Side-chain substitutions in a minibinder against a bacterial CheW-like domain-containing protein

Target sequence: MKPEGASNSKPRKARRTEQLILFNVGAHRFAIAANAVHEIRSTDSLAGASAALAQTELPHVQHMIHRGKRTYFVVHGGDHFQLPAARPTLVLVLRDSRVAVLVDAIDRMATISRLYALPRAFSGDERQWYRGLALIEDRVVPVVNPSGFLSDKDVQRLDEYAAIAAEHITPVEGSIPV

Starting binder, 70 residues: MKFFISPFPGWRLAVVFIRYPGDEEPEVEAIDPDNEEGRKELEELIEAVKEAGDEENLEILEEFWKRNFE

The target site is largely hydrophobic: Leu133, Leu135, Val140 and Pro142 lie on strands, with Tyr116, Pro119 and Phe122 on loops. Charged groups include Glu126, Asp138 and Arg139. The binder meets it with three strands and adjoining loops. All structures and outcomes here are computed, not measured. Each candidate modifies the working design, the best so far, and is compared with it.

1. Here is the forecast for Glu41Arg: the binder grips the target better. This first-helix position makes no stable contact with the target as either residue, so contacts do not explain the gain. Arg41 enters the working design.

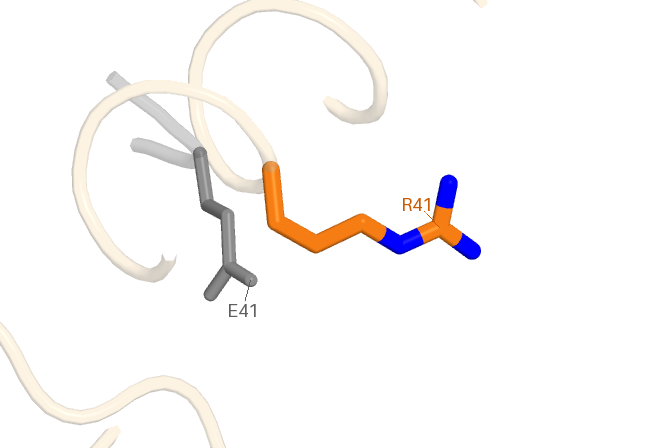
Glu41Arg, with no target residue near enough to draw; close-ups show old side chains in gray, new ones in orange and target residues in blue. Here and below, any dashes link polar atoms that lie close in one sampled model; the text follows the consensus of the predictions, so the two can differ.

2. When Phe8Arg and Glu29Ala are introduced, the predicted complex is much weaker. Loop residue Phe8 rests against the target's Phe122, Leu133 and Pro142; arginine keeps only Pro142. Position 29 grazes Pro119 either way. The binder shifts, losing Ser6's hydrogen bond to the target's Val140 backbone and Arg12's salt bridge to Glu126. A charge in a hydrophobic patch is the likely culprit.

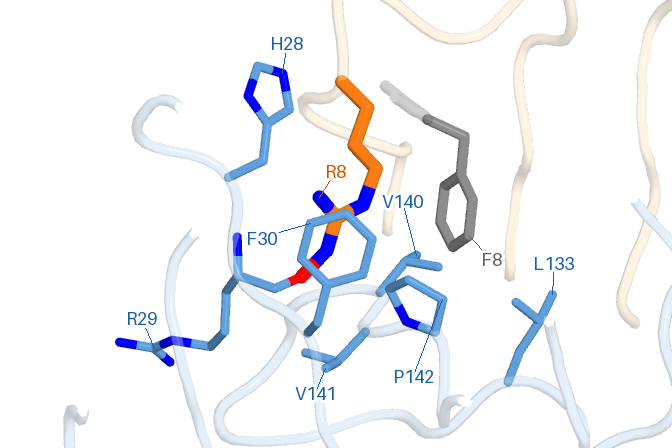
Phe8Arg, with target residues including Leu133, Val140 and Pro142.

3. Ile60Arg is predicted to weaken binding. Second-helix Ile60 only brushes the target's Arg139, and the substitution brings positive charges together, suggesting repulsion. Binder Trp11 gains aromatic contacts, but Ser6 loses its hydrogen bond and Phe8 leaves the target's Phe122.

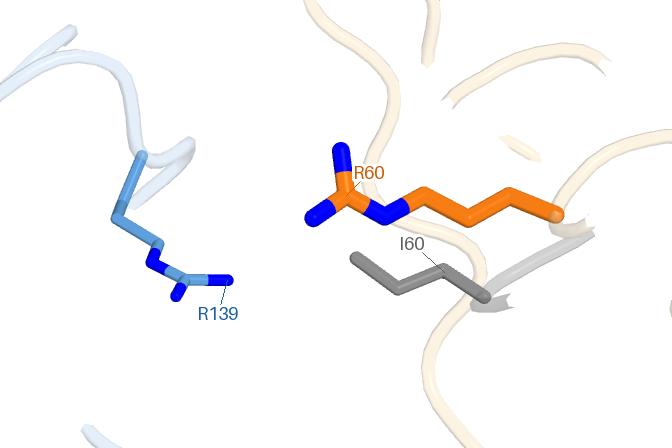
Ile60Arg beside target Arg139.

4. Once Phe8His, Arg12Lys and Asp32His are introduced, the design is expected to bind far more weakly. His8 trades the target's Phe122 and Leu133 for His28, and the binder moves. Lys12, though still positive, does not keep the loop's salt bridge to Glu126. Position 32 remains marginal. Either loss could account for the decline.

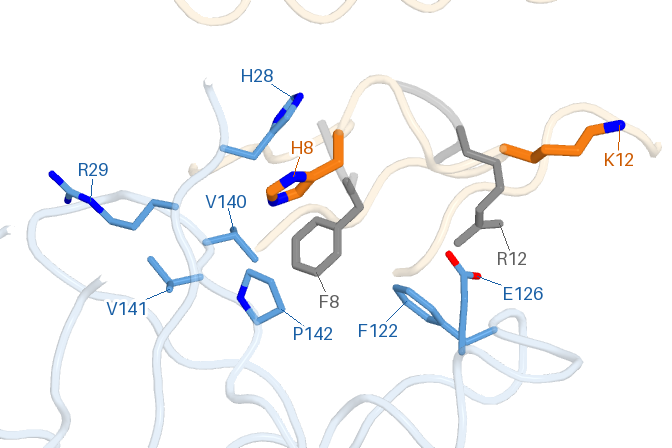
Phe8His and Arg12Lys, with target residues including His28, Phe122 and Glu126.

5. Ile5Gln with Leu13Tyr: predicted binding is sharply down against the working design. On the first strand, Gln5 gives up light contact with the target's Arg139 and Val140. Tyr13 retains leucine's contacts with Ala121 and Phe122 and adds a hydrogen bond to the Ala121 backbone. However, binder Arg12 loses its salt bridge and Val15 leaves Val140, so the new bond may come at its neighbors' expense.

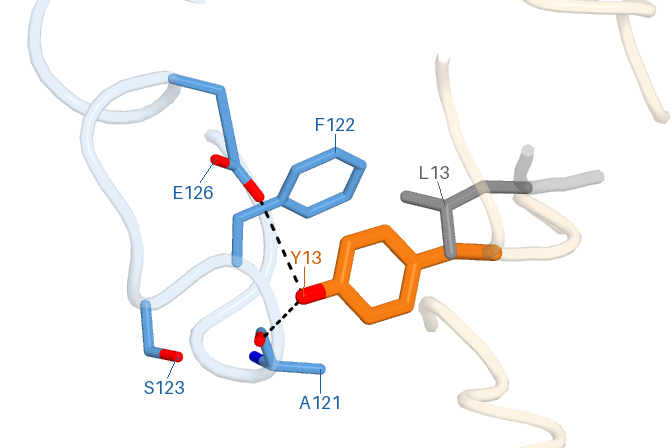
Leu13Tyr, with target residues including Ala121, Phe122 and Glu126.

6. For Phe4Pro, the model expects far worse binding. Phe4 lies against the target's Leu135 and Asp138; proline keeps both and adds Arg139, so the contact pattern does not explain the drop. Proline lacks both the aromatic face and the backbone NH, and probably suits this strand poorly.

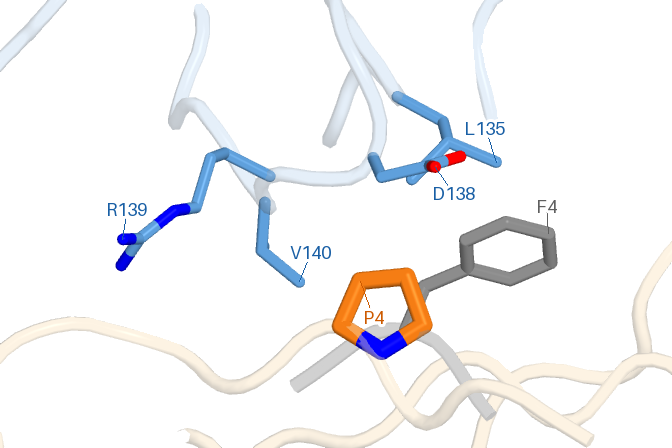
Phe4Pro, with target Leu135, Asp138, Arg139 and Val140.

7. With Pro7Met and Phe8Glu, the modelled complex is weaker. Met7 loses proline's slight touch on the target's His28, while Glu8 holds Pro142 but releases Phe122 and Leu133. The binder repositions and loses the Ser6 hydrogen bond and Arg12 salt bridge. Negative charge appears unwelcome at position 8 too, though Met7 may contribute.

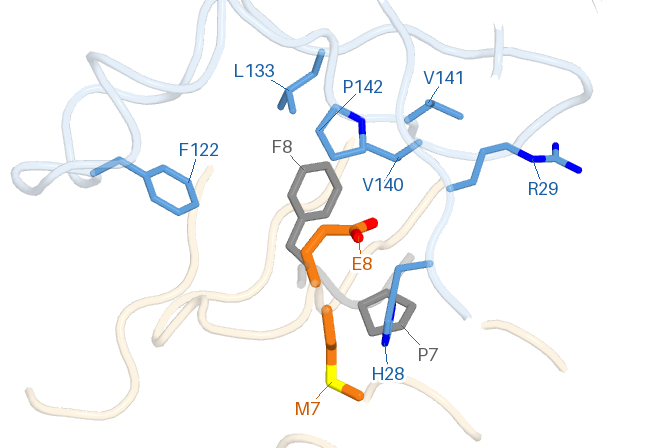
Phe8Glu and Pro7Met, with target residues including His28, Phe122 and Leu133.

8. Pro7Val and Phe17Met together are predicted to strengthen binding. Val7 skims the target's His28 as proline does. Second-strand Met17 keeps Tyr116, Leu135 and Val140 but lets go of Leu133. Valine favors strands, and flexible methionine may fit the hydrophobic surface more comfortably, but neither is tested alone. Both are carried forward.

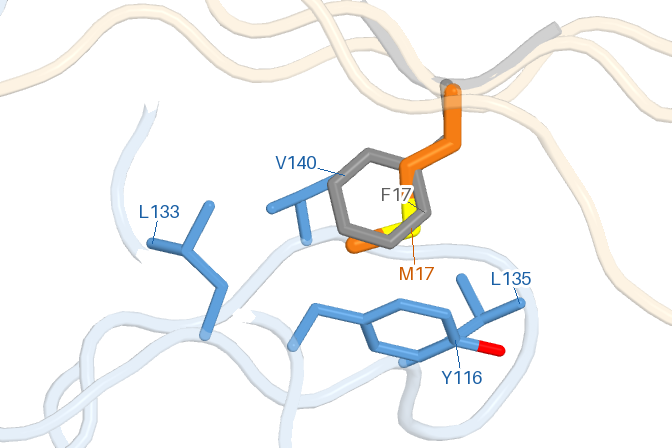
Phe17Met, with target Tyr116, Leu133, Leu135 and Val140.

9. Once Phe8Met, Glu63Arg and Asn68His are introduced, the design becomes a tighter binder in the prediction. Met8 keeps the target's Phe122, Val140 and Pro142, giving up Tyr130 and Leu133. Meanwhile, binder Val15 reaches Leu133 and Pro9 gains Pro142. Second-helix positions 63 and 68 make no lasting contact before or after. Position 8 evidently need not be aromatic, although the credit cannot be divided. All three join the working design.

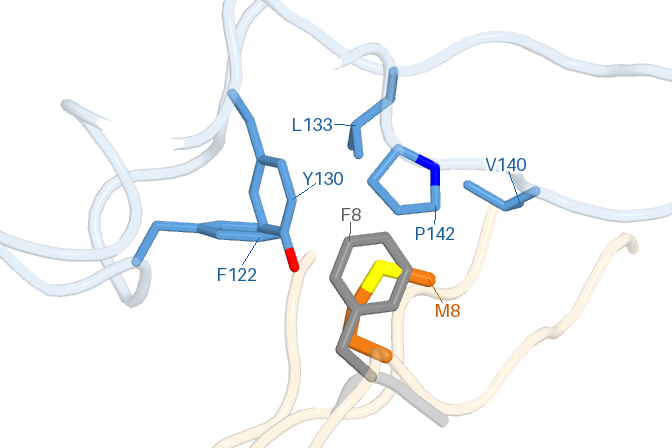
Phe8Met, with target Phe122, Tyr130, Leu133, Val140 and Pro142.

10. Ile46Met on the binder: computed binding is essentially level. Neither side chain at this first-helix position engages the target, consistent with a neutral hydrophobic exchange. The working design keeps Ile46.

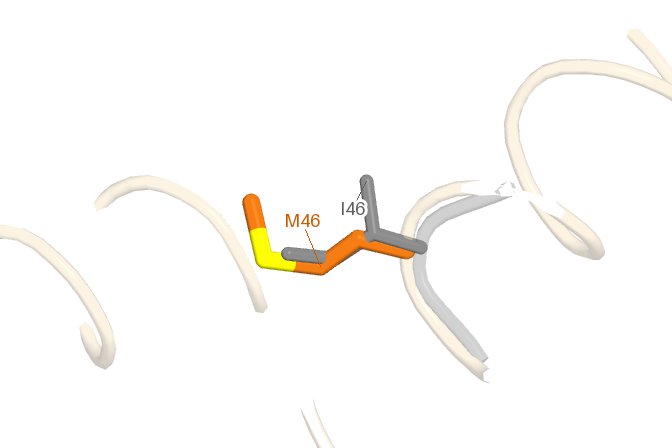
Ile46Met, with no target residue close enough to draw.

11. The forecast for Glu56Asp is about the same binding. Second-helix Glu56 forms a salt bridge with the target's Arg139, which the shorter aspartate scarcely reaches. The bridge therefore seems to add little, at least while a negative charge remains nearby. Glu56 stays.

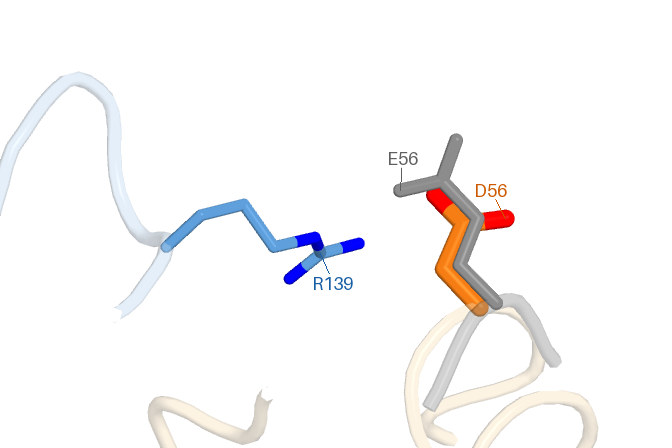
Glu56Asp beside target Arg139.

12. When Arg12Met and Leu13Ile are introduced, the predicted complex is far weaker. Arg12 both pairs with the target's Glu126 and hydrogen-bonds to the Ala121 backbone; methionine can do neither. Ile13 preserves leucine's contacts with Ala121 and Phe122, which points to the lost arginine as the likelier cause.

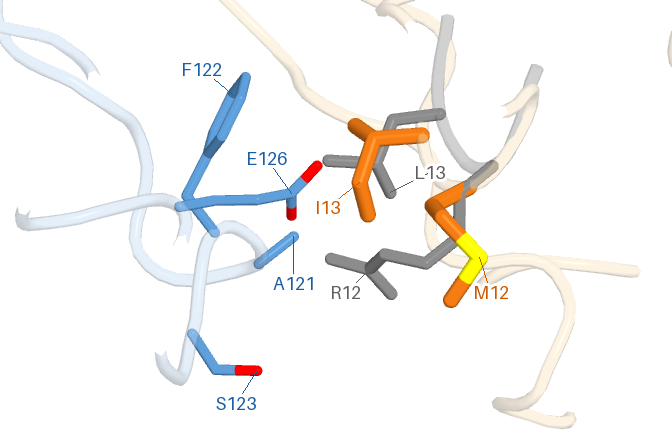
Leu13Ile and Arg12Met, with target residues including Ala121, Phe122 and Glu126.

13. Arg12Asn, Ala30Gly and Glu56Lys are predicted to weaken binding greatly. Short, neutral Asn12 loses both the Ala121 and Glu126 interactions with the target. Third-strand Gly30 lacks the methyl group that nestles against Pro119 and Phe122. Lys56 replaces attraction to Arg139 with a like charge. Each is a plausible liability.

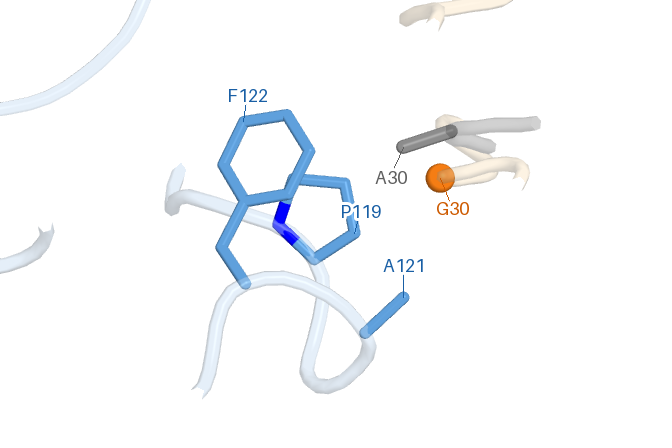
Ala30Gly, with target Pro119, Ala121 and Phe122.

14. With Met8Arg, Pro9Ala and Ile60Met, the design is expected to be a weaker binder. Arg8 leaves the target's Phe122 and Val140 for His28 and a hydrogen bond to the Arg29 backbone. Ala9 largely vacates proline's seat among His28, Phe30, Leu83 and Pro142, and Met60 loses a faint contact with Arg139. Binder Ser6 and Arg12 also lose their polar links. New bonds, including one from Trp11 to the target's Tyr130, apparently cannot compensate.

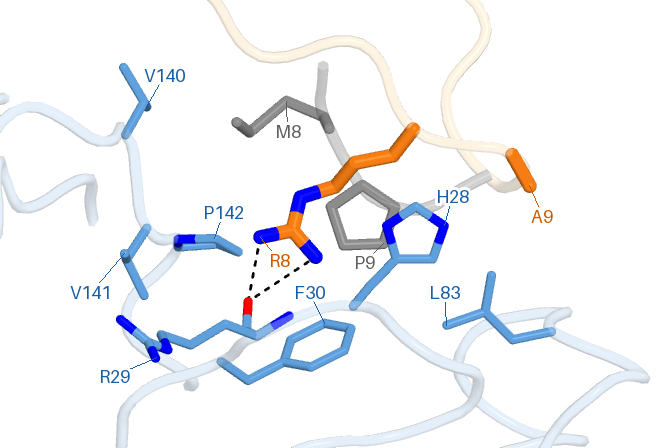
Met8Arg and Pro9Ala, with target residues including His28, Arg29, Phe30 and Leu83.

15. Phe4Tyr on the binder: predicted binding falls steeply. The ring still meets the target's Leu135 and Asp138, but Met8 loses Val140, Pro9 loses Pro142, and Arg12 loses its bond to Ala121. The added hydroxyl may disturb how the binder sits. Together with the proline result, this suggests a close preference for phenylalanine.

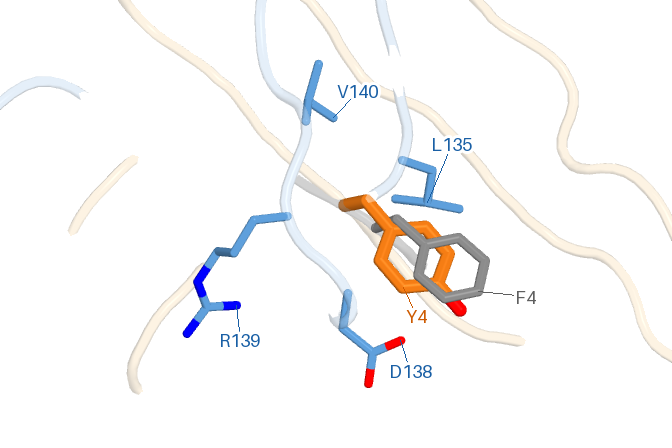
Phe4Tyr, with target Leu135, Asp138, Arg139 and Val140.

16. For Ser6Tyr, the model expects worse binding. First-strand Ser6 hydrogen-bonds to the target's Val140 backbone. Tyrosine contacts Val140 and Pro142 but forfeits that bond, while binder Met8 and Pro9 lose those same partners. The bulky ring probably crowds them out.

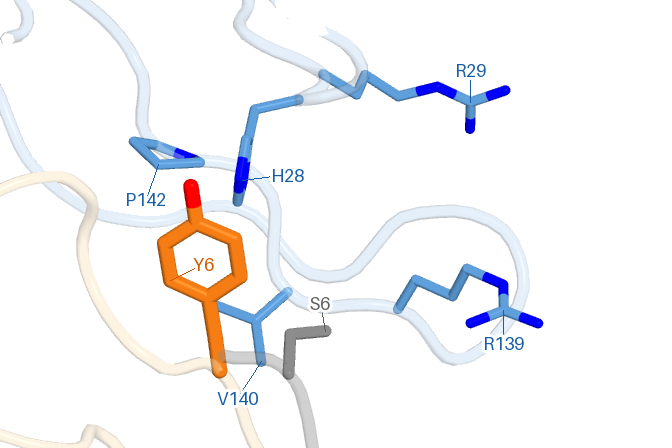
Ser6Tyr, with target residues including Val140 and Pro142.

The best design overall is candidate 9, carrying Pro7Val, Phe8Met, Phe17Met, Glu41Arg, Glu63Arg and Asn68His. Its predicted binding is far better than the starting binder's, and its interface is modelled with confidence.

Final sequence: MKFFISVMPGWRLAVVMIRYPGDEEPEVEAIDPDNEEGRKRLEELIEAVKEAGDEENLEILERFWKRHFE

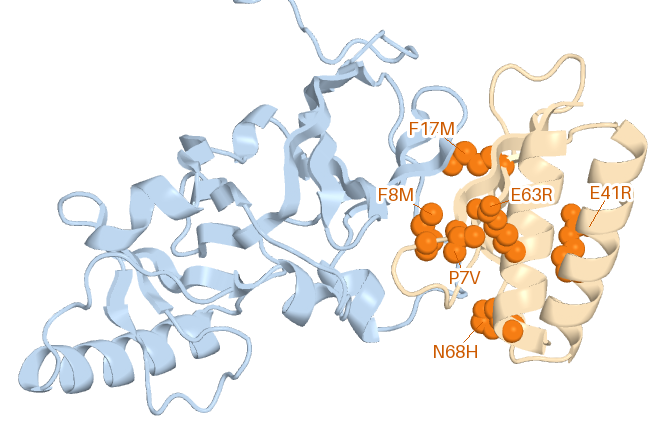
The final complex, with the target pale blue, the binder pale orange and side chains that differ from the start as orange spheres.

For this target, the predictions favor hydrophobic coverage secured by well-placed polar links. The clearest evidence, from single substitutions, supports binder Phe4 against the target's Leu135 and Asp138, and a small hydrogen-bonding Ser6 at the Val140 backbone. Combined substitutions suggest a nonpolar residue at position 8 against Phe122 and Pro142, and arginine at position 12 for Glu126 and Ala121.

The favored design also places Pro9 by the target's Phe30 and Leu83, Leu13 and Val15 on Phe122, Met17 among Tyr116, Leu135 and Val140, and Val28 and Ala30 on Pro119. The predictions argue against charged or polar residues at position 8, proline or tyrosine at 4, bulk at 6, replacing Arg12, and positive charge near the target's Arg139.